# Mutations in a helical minibinder against a Burkholderiaceae Fic protein

A tryptophan stands out on the binding surface of this Fic family protein from Burkholderiaceae, on a helical stretch otherwise rich in glycine and alanine. The 94-residue minibinder approaches it with the first and third of its three helices. All structures and binding effects described here are computed predictions, not experimental observations.

Target sequence, possibly a single domain of the protein: MFDPFGDYETRGYLRNVDGIKDSDEVKYIEHGFFESNLDAALTYLHAIRGSITYLHFLEVHRILFGEFYPWAGHDRHALGVGRLVGKGQRIQFECSELCQRAVEWGLSAGNNPKTMREKPGMVMGAFAWGHPFLDGNGRTMLLVHAELCHRAGFAIN

Starting binder: SKKEIVLYILYYLIDFISEAIAFLANTAEDDEEWEEILEEVSSIIKDLFNEALKLTDDPEEKEALKKLFKFLIEFLKSNAEEFRAEFKEYKKKR

The predicted pose of the binder on its target:
Amino acid sequence: MFDPFGDYETRGYLRNVDGIKDSDEVKYIEHGFFESNLDAALTYLHAIRGSITYLHFLEVHRILFGEFYPWAGHDRHALGVGRLVGKGQRIQFECSELCQRAVEWGLSAGNNPKTMREKPGMVMGAFAWGHPFLDGNGRTMLLVHAELCHRAGFAIN
Amino acid sequence: SKKEIVLYILYYLIDFISEAIAFLANTAEDDEEWEEILEEVSSIIKDLFNEALKLTDDPEEKEALKKLFKFLIEFLKSNAEEFRAEFKEYKKKR
């Protein structure tokens, strides 16, 4: 069973519309939804006028996974679960109350094309540290990061 | 099918690398520990990549996977190093 963060203990183990409890089976199906909804998520991101916001970040997750996860598009804070995500005594990600602030740190830098070109790793790391969702963080943040890179590559005077 | 397993491995690696960036920044206390943890993470990526290669018969697809592996390792190292420097300042203000 793959549960690197132990989030199951707090509230309902990766609840999904089909009630599947085997973590490997859940991940396999989840990857299928990512594949199916990737183009819709990219289209959504590309259509955003102005700065990409935290609500847009959450919406990407909902587009990708909302058909499978009832909690998709909602962060750990809104769900009231996974306040601290750690391994043993170490905290590996931001606490749920501050995950939005961490992601917004990345977005503030990433929405500035000059900063995005200079510090793309800071932006990626801020998203990774924020870790707002129970699962699907990596795929969500990579799509948002890719759109920010795209915007920075088309910033012509 | 073999193709489905390869895709599973690739999506797992994306999530693993994203988590590793945060883990490295928050865990390593000095440059020696940083290098040790980075080597361990890279070894896990290499092992999963080798499993994907075993399931891939087409020489052109094998070469594409090798290029992707090199990219993923460089992606991890570059993003983790840059974030590490910024994260120290962030923690002071948190």
């Amino acid at each position: 069973m793959f549960d690197p963060f132990g989030d199951y203990e707090t509230r309902g183990y990766l609840r999904n519309v089909d009630g599947i409890k085997d973590s490997d089976e859940v991940k396999y199906i989840e990857h299928g939804f990512f594949e199916s909804n990737l183009d819709a998520a990219l289209t959504y991101l590309h259509a955003i006028r102005g700065s990409i916001t935290y609500l847009h970040f959450l919406e990407v997750h909902r587009i990708l996974f909302g058909e499978f996860y009832p909690w998709a598009g909602h962060d750990r804070h809104a769900l009231g679960v996974g306040r601290l995500v750690g391994k043993g005594q170490r905290i590996q990600f931001e606490c749920s109350e501050l995950c939005q602030r961490a992601v917004e740190w990345g977005l503030s830098a990433g929405n500035n094309p000059k900063t995005m070109r200079e510090k793309p790793g800071m932006v990626m790391g801020a998203f990774a540290w924020g870790h707002p969702f129970l699962d699907g963080n990596g795929r969500t943040m990579l799509l948002v990061h890719a759109e920010l890179c795209h915007r920075a590559g088309f910033a012509i005077n | 099918s073999k193709k489905e397993i390869v895709l599973y491995i690739l999506y797992y690696l994306i999530d693993f690398i994203s988590e590793a960036i945060a883990f490295l920044a928050n865990t390593a206390e000095d440059d020696e520990e940083w290098e040790e943890i980075l080597e361990e993470v890279s070894s896990i990526i290499k092992d999963l990549f080798n499993e994907a290669l075993k399931l891939t018969d087409d020489p052109e697809e094998k070469e594409a996977l090798k290029k992707l592996f090199k990219f993923l390792i460089e992606f991890l190292k570059s993003n983790a190093e840059e974030f590490r420097a910024e994260f120290k300042e962030y923690k002071k203000k948190r």

The tryptophan is target W129, initially touched by binder A22, N26, F83, F87 and Y90. Each design is made from the working design, the best one up to that point, and compared with it. Mutated positions always belong to the binder.

## 1. Positions 22, 23 and 83

A to V at position 22, F to L at position 23 and F to L at position 83 likely make a much poorer binder than the starting design. In helix 1, A22 rests against target F93, A128 and W129, and F23 against Q92. In helix 3, F83 nestles among target W105, M122, G125, A126 and W129. The variant cannot be placed reliably. Valine may crowd its site or leucine may underfill one, but the effects are inseparable.

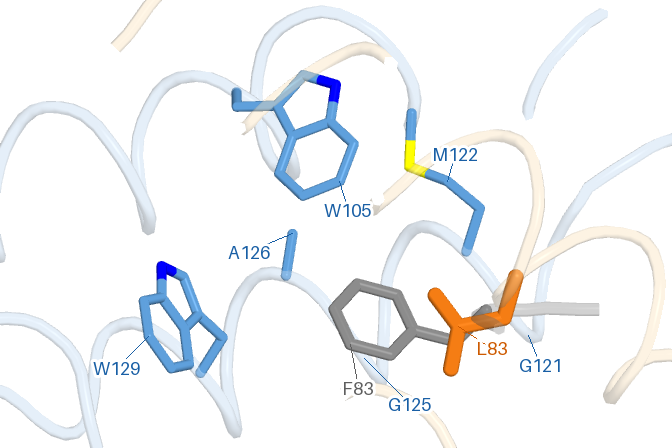
F to L at position 83 near target W105, M122 and W129, with the old side chain gray, the new one orange and target residues blue. Each close-up shows one of several predicted models, with close polar atoms joined by dashes; only those that persist from model to model count as bonds in the text.

## 2. Positions 23, 82 and 90

If F to R at position 23, E to L at position 82 and Y to L at position 90 were introduced, binding would probably be severely compromised. Binder E82 hydrogen bonds to the backbone of target G121 and M122, while binder Y90 bonds to target E94 and touches both W105 and W129. Leucine side chains cannot make these bonds, which may contribute, although no dependable complex emerges.

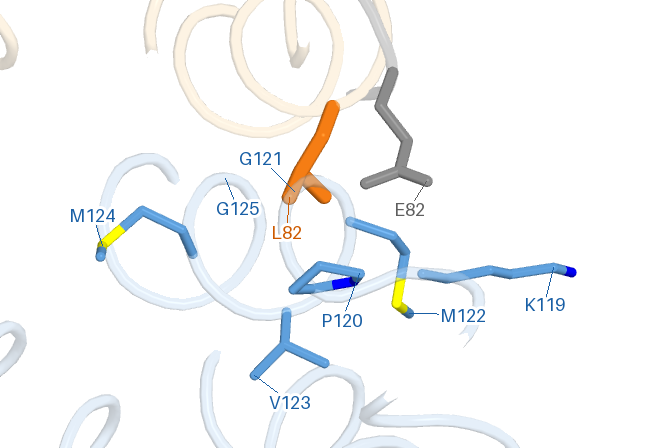
E to L at position 82, overlaid on the earlier pose, near target K119, G121 and M122.

## 3. Positions 12 and 86

Introduced together, Y to W at position 12 and E to N at position 86 are predicted to impair binding greatly. Binder Y12 touches target F2, and binder E86 forms a salt bridge with target K119 beside W105 and M122. Asparagine lacks the charge for that bridge and tryptophan adds bulk. With the variant's placement uncertain, either could be responsible.

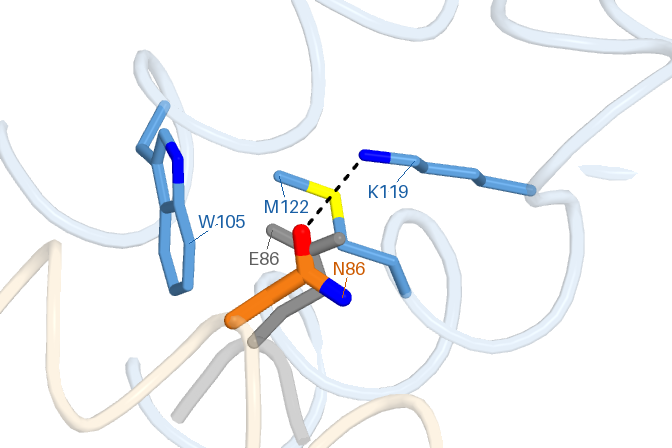
E to N at position 86 near target W105, K119 and M122.

## 4. Positions 7, 83 and 87

The combination of L to Y at position 7, F to Y at position 83 and F to Y at position 87 is computed to be highly unfavorable for binding. Binder L7 only grazes target E35, whereas both phenylalanines meet target W129. No trustworthy arrangement is found. An added hydroxyl could be costly in these largely nonpolar surroundings, but no mutation is isolated.

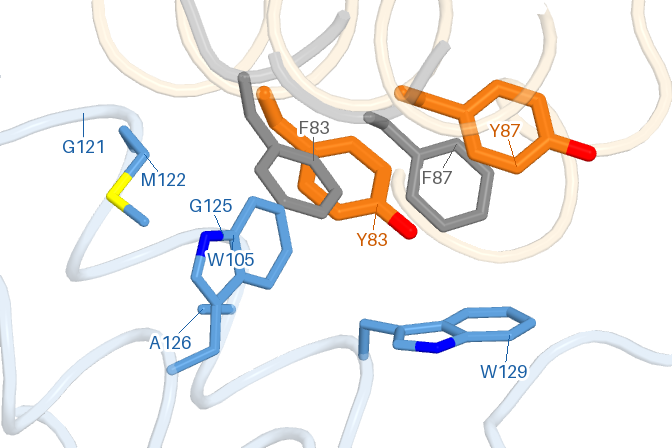
F to Y at positions 83 and 87, overlaid on the earlier pose, near target W105, M122 and W129.

## 5. Position 44

I to E at position 44 produces tighter predicted binding, and this becomes the working design. Neither side chain at this helix 2 position touches the target consistently. Elsewhere, binder E86 loses contact with target W105, and binder R94 with target L98. The contacts do not explain the gain.

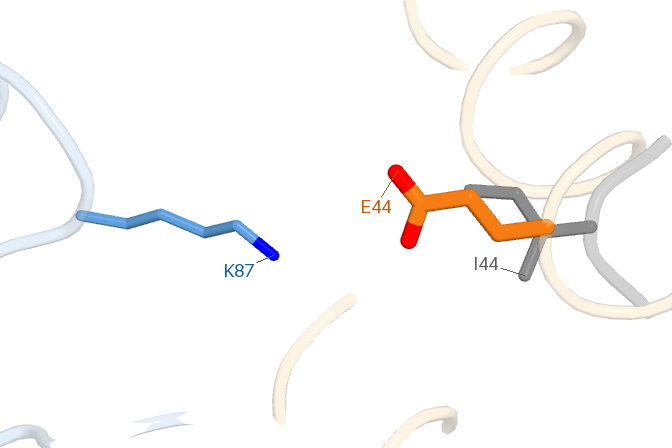
I to E at position 44, shown with target K87.

## 6. Positions 23, 82 and 86

With F to Y at position 23, E to R at position 82 and E to D at position 86, predicted affinity falls sharply. Binder Y23 gains a hydrogen bond to target R90, and binder D86 preserves the salt bridge with target K119. Binder R82, however, loses the glutamate's hold on target K119 and the G121 backbone. Arginine is a poor partner for a lysine or a backbone NH, making it a plausible but unproven cause.

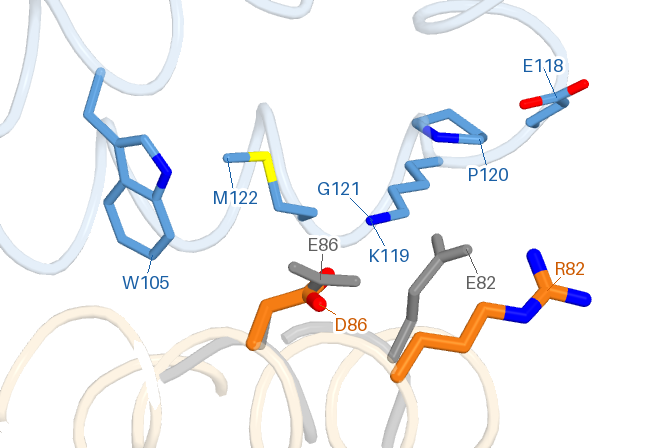
E to D at position 86 and E to R at position 82 near target W105, K119 and G121.

## 7. Position 14

I to M at position 14 likely gives a much poorer binder than the working design. The isoleucine, in helix 1, lies against target R139 and L142, but methionine keeps only L142. Neighboring binder D15 also loses its hydrogen bond to the backbone of target G138. A branched, less flexible side chain seems to steady this part of the interface.

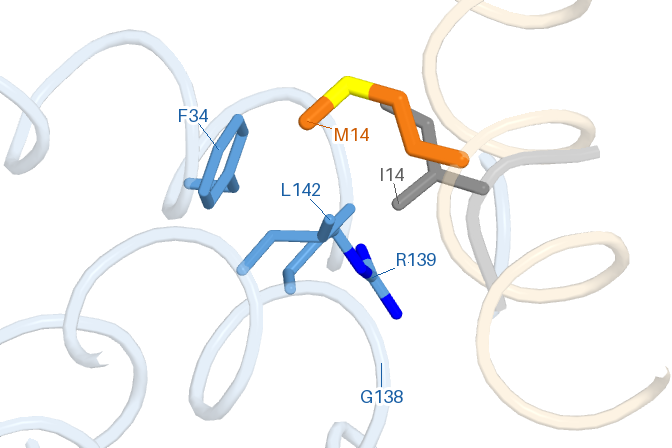
I to M at position 14 near target G138, R139 and L142.

## 8. Position 23

If F to H at position 23 were made, binding would probably be compromised. The phenyl ring leans on target Q92, which histidine scarcely reaches. Binder E86 regains contact with target W105, but the smaller, more polar ring apparently covers the Q92 loop less well.

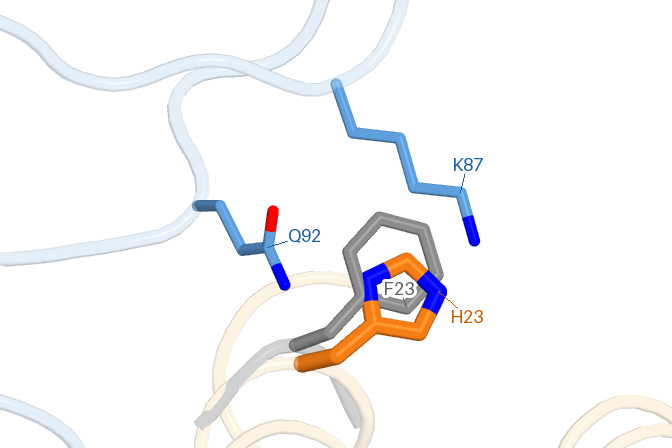
F to H at position 23 near target K87 and Q92.

## 9. Position 83

On its own, F to V at position 83 is predicted to impair binding severely, leaving no reliable model of the complex. The small target residues G125 and A126 make room for a ring between W105, M122 and W129. Valine is probably too short to fill that space, and it is also less suited to a helix.

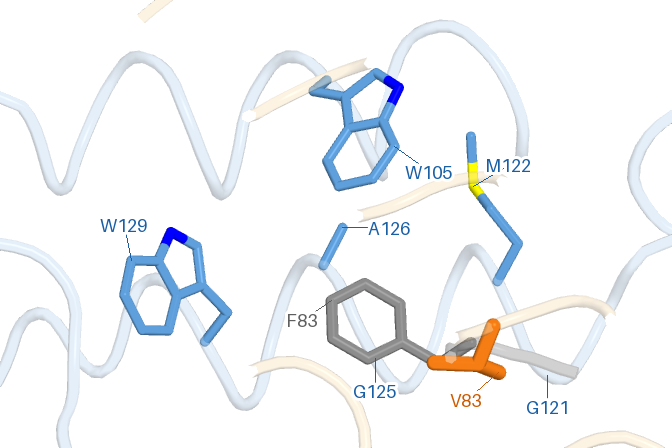
F to V at position 83 near target W105, M122, G125 and W129.

## 10. Positions 71 and 90

F to Y at position 71 with Y to F at position 90 is modelled as unfavorable for binding. In helix 3, binder Y71 gains a hydrogen bond to the backbone of target N157 but gives up contact with I156. Binder F90 touches target W105 and W129 but cannot bond to target E94, and binder R94 now lies near the like-charged target R101. The exchange appears to cost more than it returns, though neither mutation is tested alone.

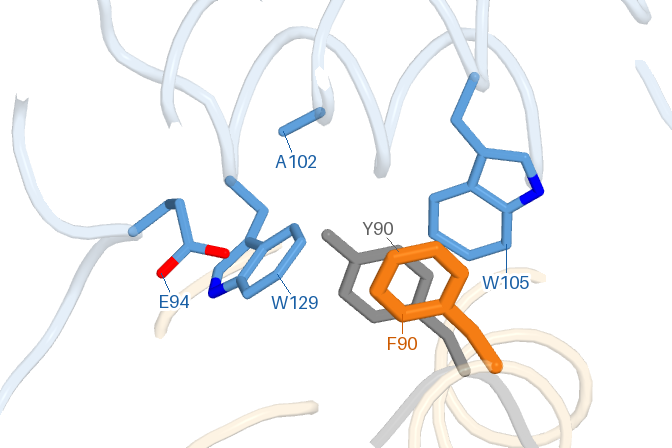
Y to F at position 90 near target E94, W105 and W129.

## 11. Position 33

E to R at position 33 produces looser predicted binding than the working design. This helix 2 glutamate forms a salt bridge with target R90. The mutation puts two positive charges side by side, so repulsion in place of attraction is the likely explanation.

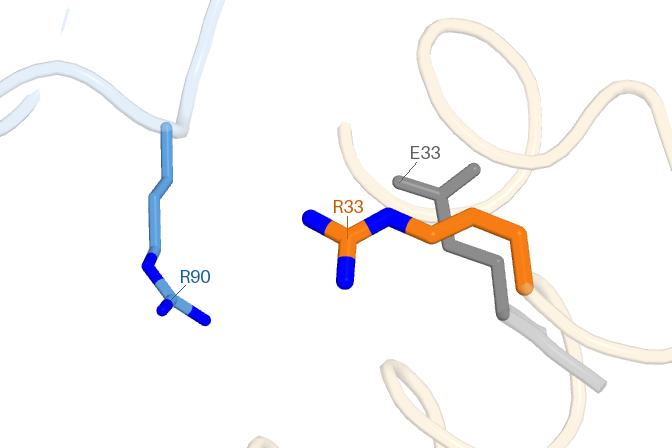
E to R at position 33 beside target R90.

## 12. Positions 15 and 90

When D to E at position 15 and Y to V at position 90 go into the binder, computed affinity drops steeply and the binding mode becomes uncertain. Despite lying near acidic target E30 and D135, binder D15 bonds to the backbone of target G138 and R139 and pairs with the R139 side chain. Glutamate may be too long for this arrangement. Equally, valine removes the ring that meets target W105 and the hydroxyl that bonds to target E94.

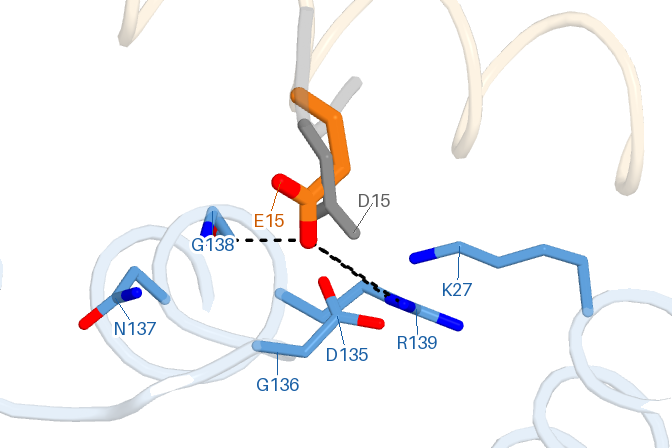
D to E at position 15 near target D135, G138 and R139.

## 13. Positions 18 and 87

S to E at position 18 with F to H at position 87 likely gives a better binder, and both are carried forward. In helix 1, the serine touches only target M141, whereas glutamate also reaches A128, N137 and G138 and hydrogen bonds to H131. Binder H87 keeps the contact with target W129, and binder I14 and F23 gain contacts with target G138 and K87, respectively. The broader fit may help, but credit belongs to the pair.

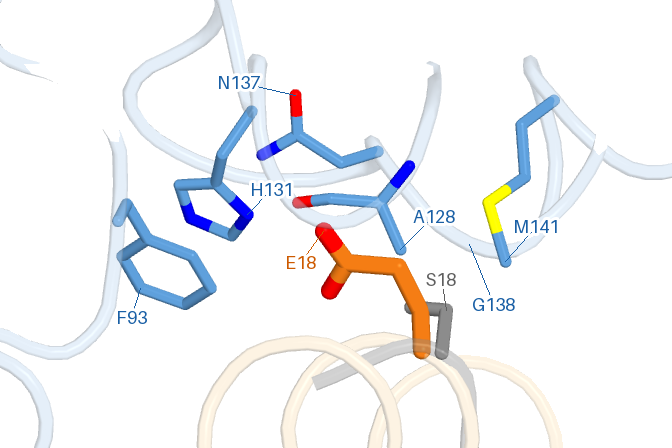
S to E at position 18 near target A128, H131, N137 and M141.

## 14. Position 12

If Y to Q at position 12 were made, binding would probably be badly compromised. The tyrosine now only brushes target H31, and glutamine adds a hydrogen bond to it. Meanwhile, binder I14 loses contact with target G138, and binder Y90 loses a hydrogen bond to target R101. These modest changes do not readily account for so large an effect.

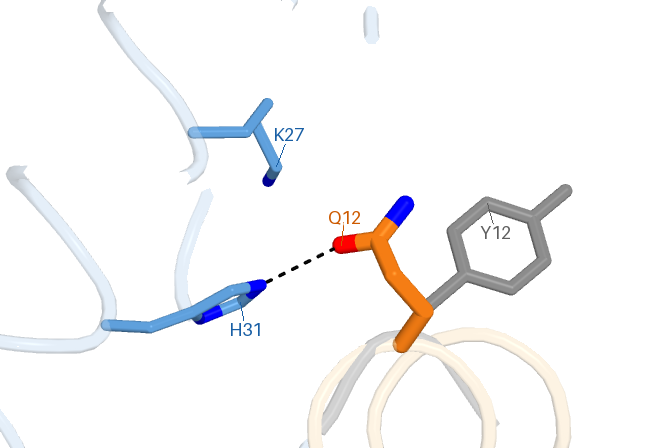
Y to Q at position 12 near target K27 and H31.

## 15. Positions 8, 83 and 86

Y to W at position 8, F to R at position 83 and E to R at position 86 are together expected to impair binding greatly. Binder Y8 lies along target K27 and H31, where tryptophan needs more room. One arginine would bring charge into the pocket beside target W129, and the other would face target K119 in place of a salt bridge. No convincing complex is obtained to separate these possibilities.

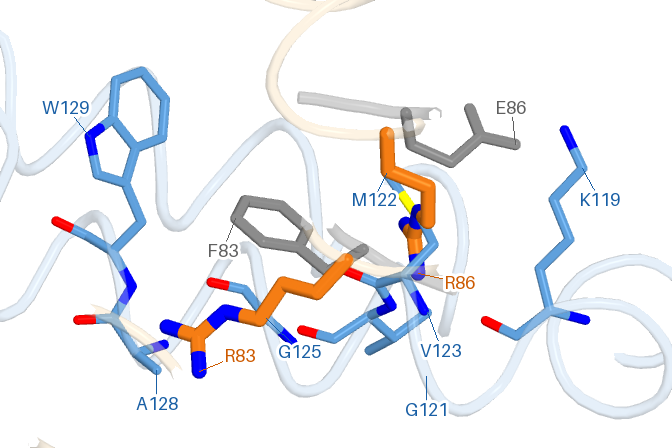
F to R at position 83 and E to R at position 86, overlaid on the earlier pose, near target K119, M122 and W129.

## 16. Positions 4, 18 and 26

The set of E to R at position 4, E to A at position 18 and N to T at position 26 is predicted to be favorable for binding and gives the new working design. Binder R4 trades a hydrogen bond to target Y28 for a salt bridge with E35. Binder A18 retains only target M141, while binder E19 gains contact with target H131. Binder T26 stays against target W129 but releases Q92 and the I91 backbone. The new charge pair or alanine's preference for helices may outweigh the lost contacts, but neither is isolated.

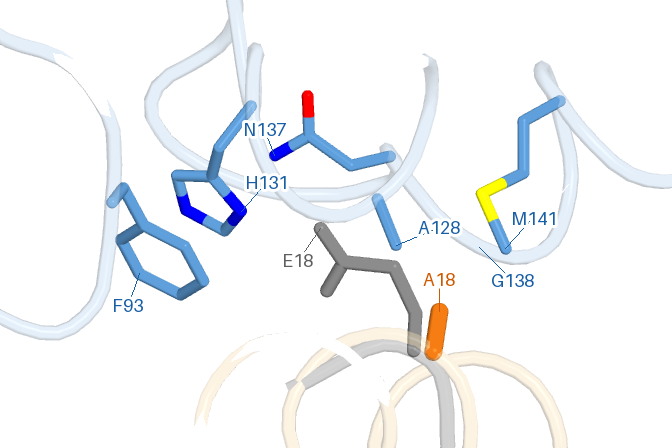
E to A at position 18 near target H131, N137 and M141.

## 17. Positions 18 and 25

A to E at position 18 with A to Q at position 25 produces much looser predicted binding, with no dependable placement. Binder A18 touches target M141, and A25 has no persistent target contact. Because glutamate at position 18 is accommodated in design 13, suspicion falls on the bulkier glutamine or on the changed sequence around it.

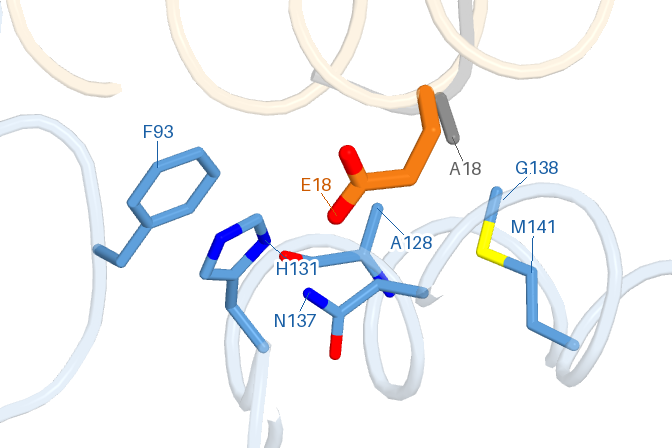
A to E at position 18 near target A128, H131 and M141.

## 18. Positions 12, 23 and 83

With Y to Q at position 12, F to H at position 23 and F to A at position 83, modelled affinity falls markedly. Binder Q12, like the tyrosine, only skims target H31. Binder H23 keeps target R90 but exchanges K87 and Q92 for I91. Binder A83 loses both target tryptophans and makes only faint contact with G121, M122 and G125. New salt bridges, from binder E19 to target K87 and binder E40 to target R90, do not compensate. The emptied pocket is a likely contributor, but the other two mutations are also unfavorable individually in earlier designs.

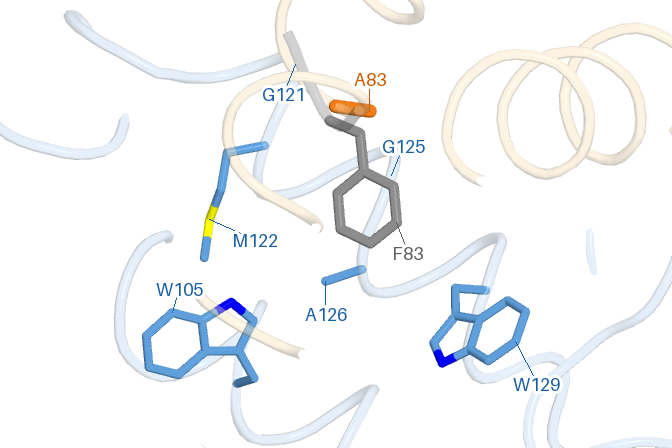
F to A at position 83 near target W105, M122 and W129.

## The final design and what the target favors

Design 16 is the best overall, predicted to bind far better than the start and with a confidently modelled interface. Relative to the start, it carries E to R at position 4, S to A at 18, N to T at 26, I to E at 44 and F to H at 87.

Final binder: SKKRIVLYILYYLIDFIAEAIAFLATTAEDDEEWEEILEEVSSEIKDLFNEALKLTDDPEEKEALKKLFKFLIEFLKSNAEEFRAEHKEYKKKR

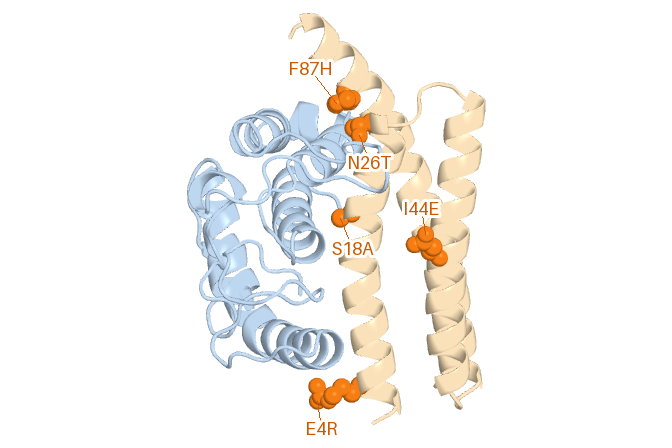
The final complex, with the target pale blue, the binder pale orange and side chains that differ from the start as orange spheres.

The predictions favor phenylalanine at binder position 83, between target W105, M122 and W129. Every design replacing it fares far worse, although only valine is tested alone. Around it, binder A22, T26, H87 and Y90 cover target W129. In helix 1, the models prefer branched I14 against target R139 and L142, phenylalanine over histidine at 23 against the Q92 loop, and tyrosine over glutamine at 12, for unclear reasons. Position 18 can accommodate alanine or glutamate, depending on context.

Complementary charges complete the predicted interface. Binder E33 pairs with target R90, the one such pairing probed alone. Binder D15 meets target R139 and the adjacent backbone, binder E82 the target G121 backbone, binder E86 target K119, and binder R4 target E35. The predictions argue against shrinking the ring at 83, placing positive charges opposite target R90 or K119, and giving up close nonpolar contacts on the assumption that an extra hydrogen bond will pay for them.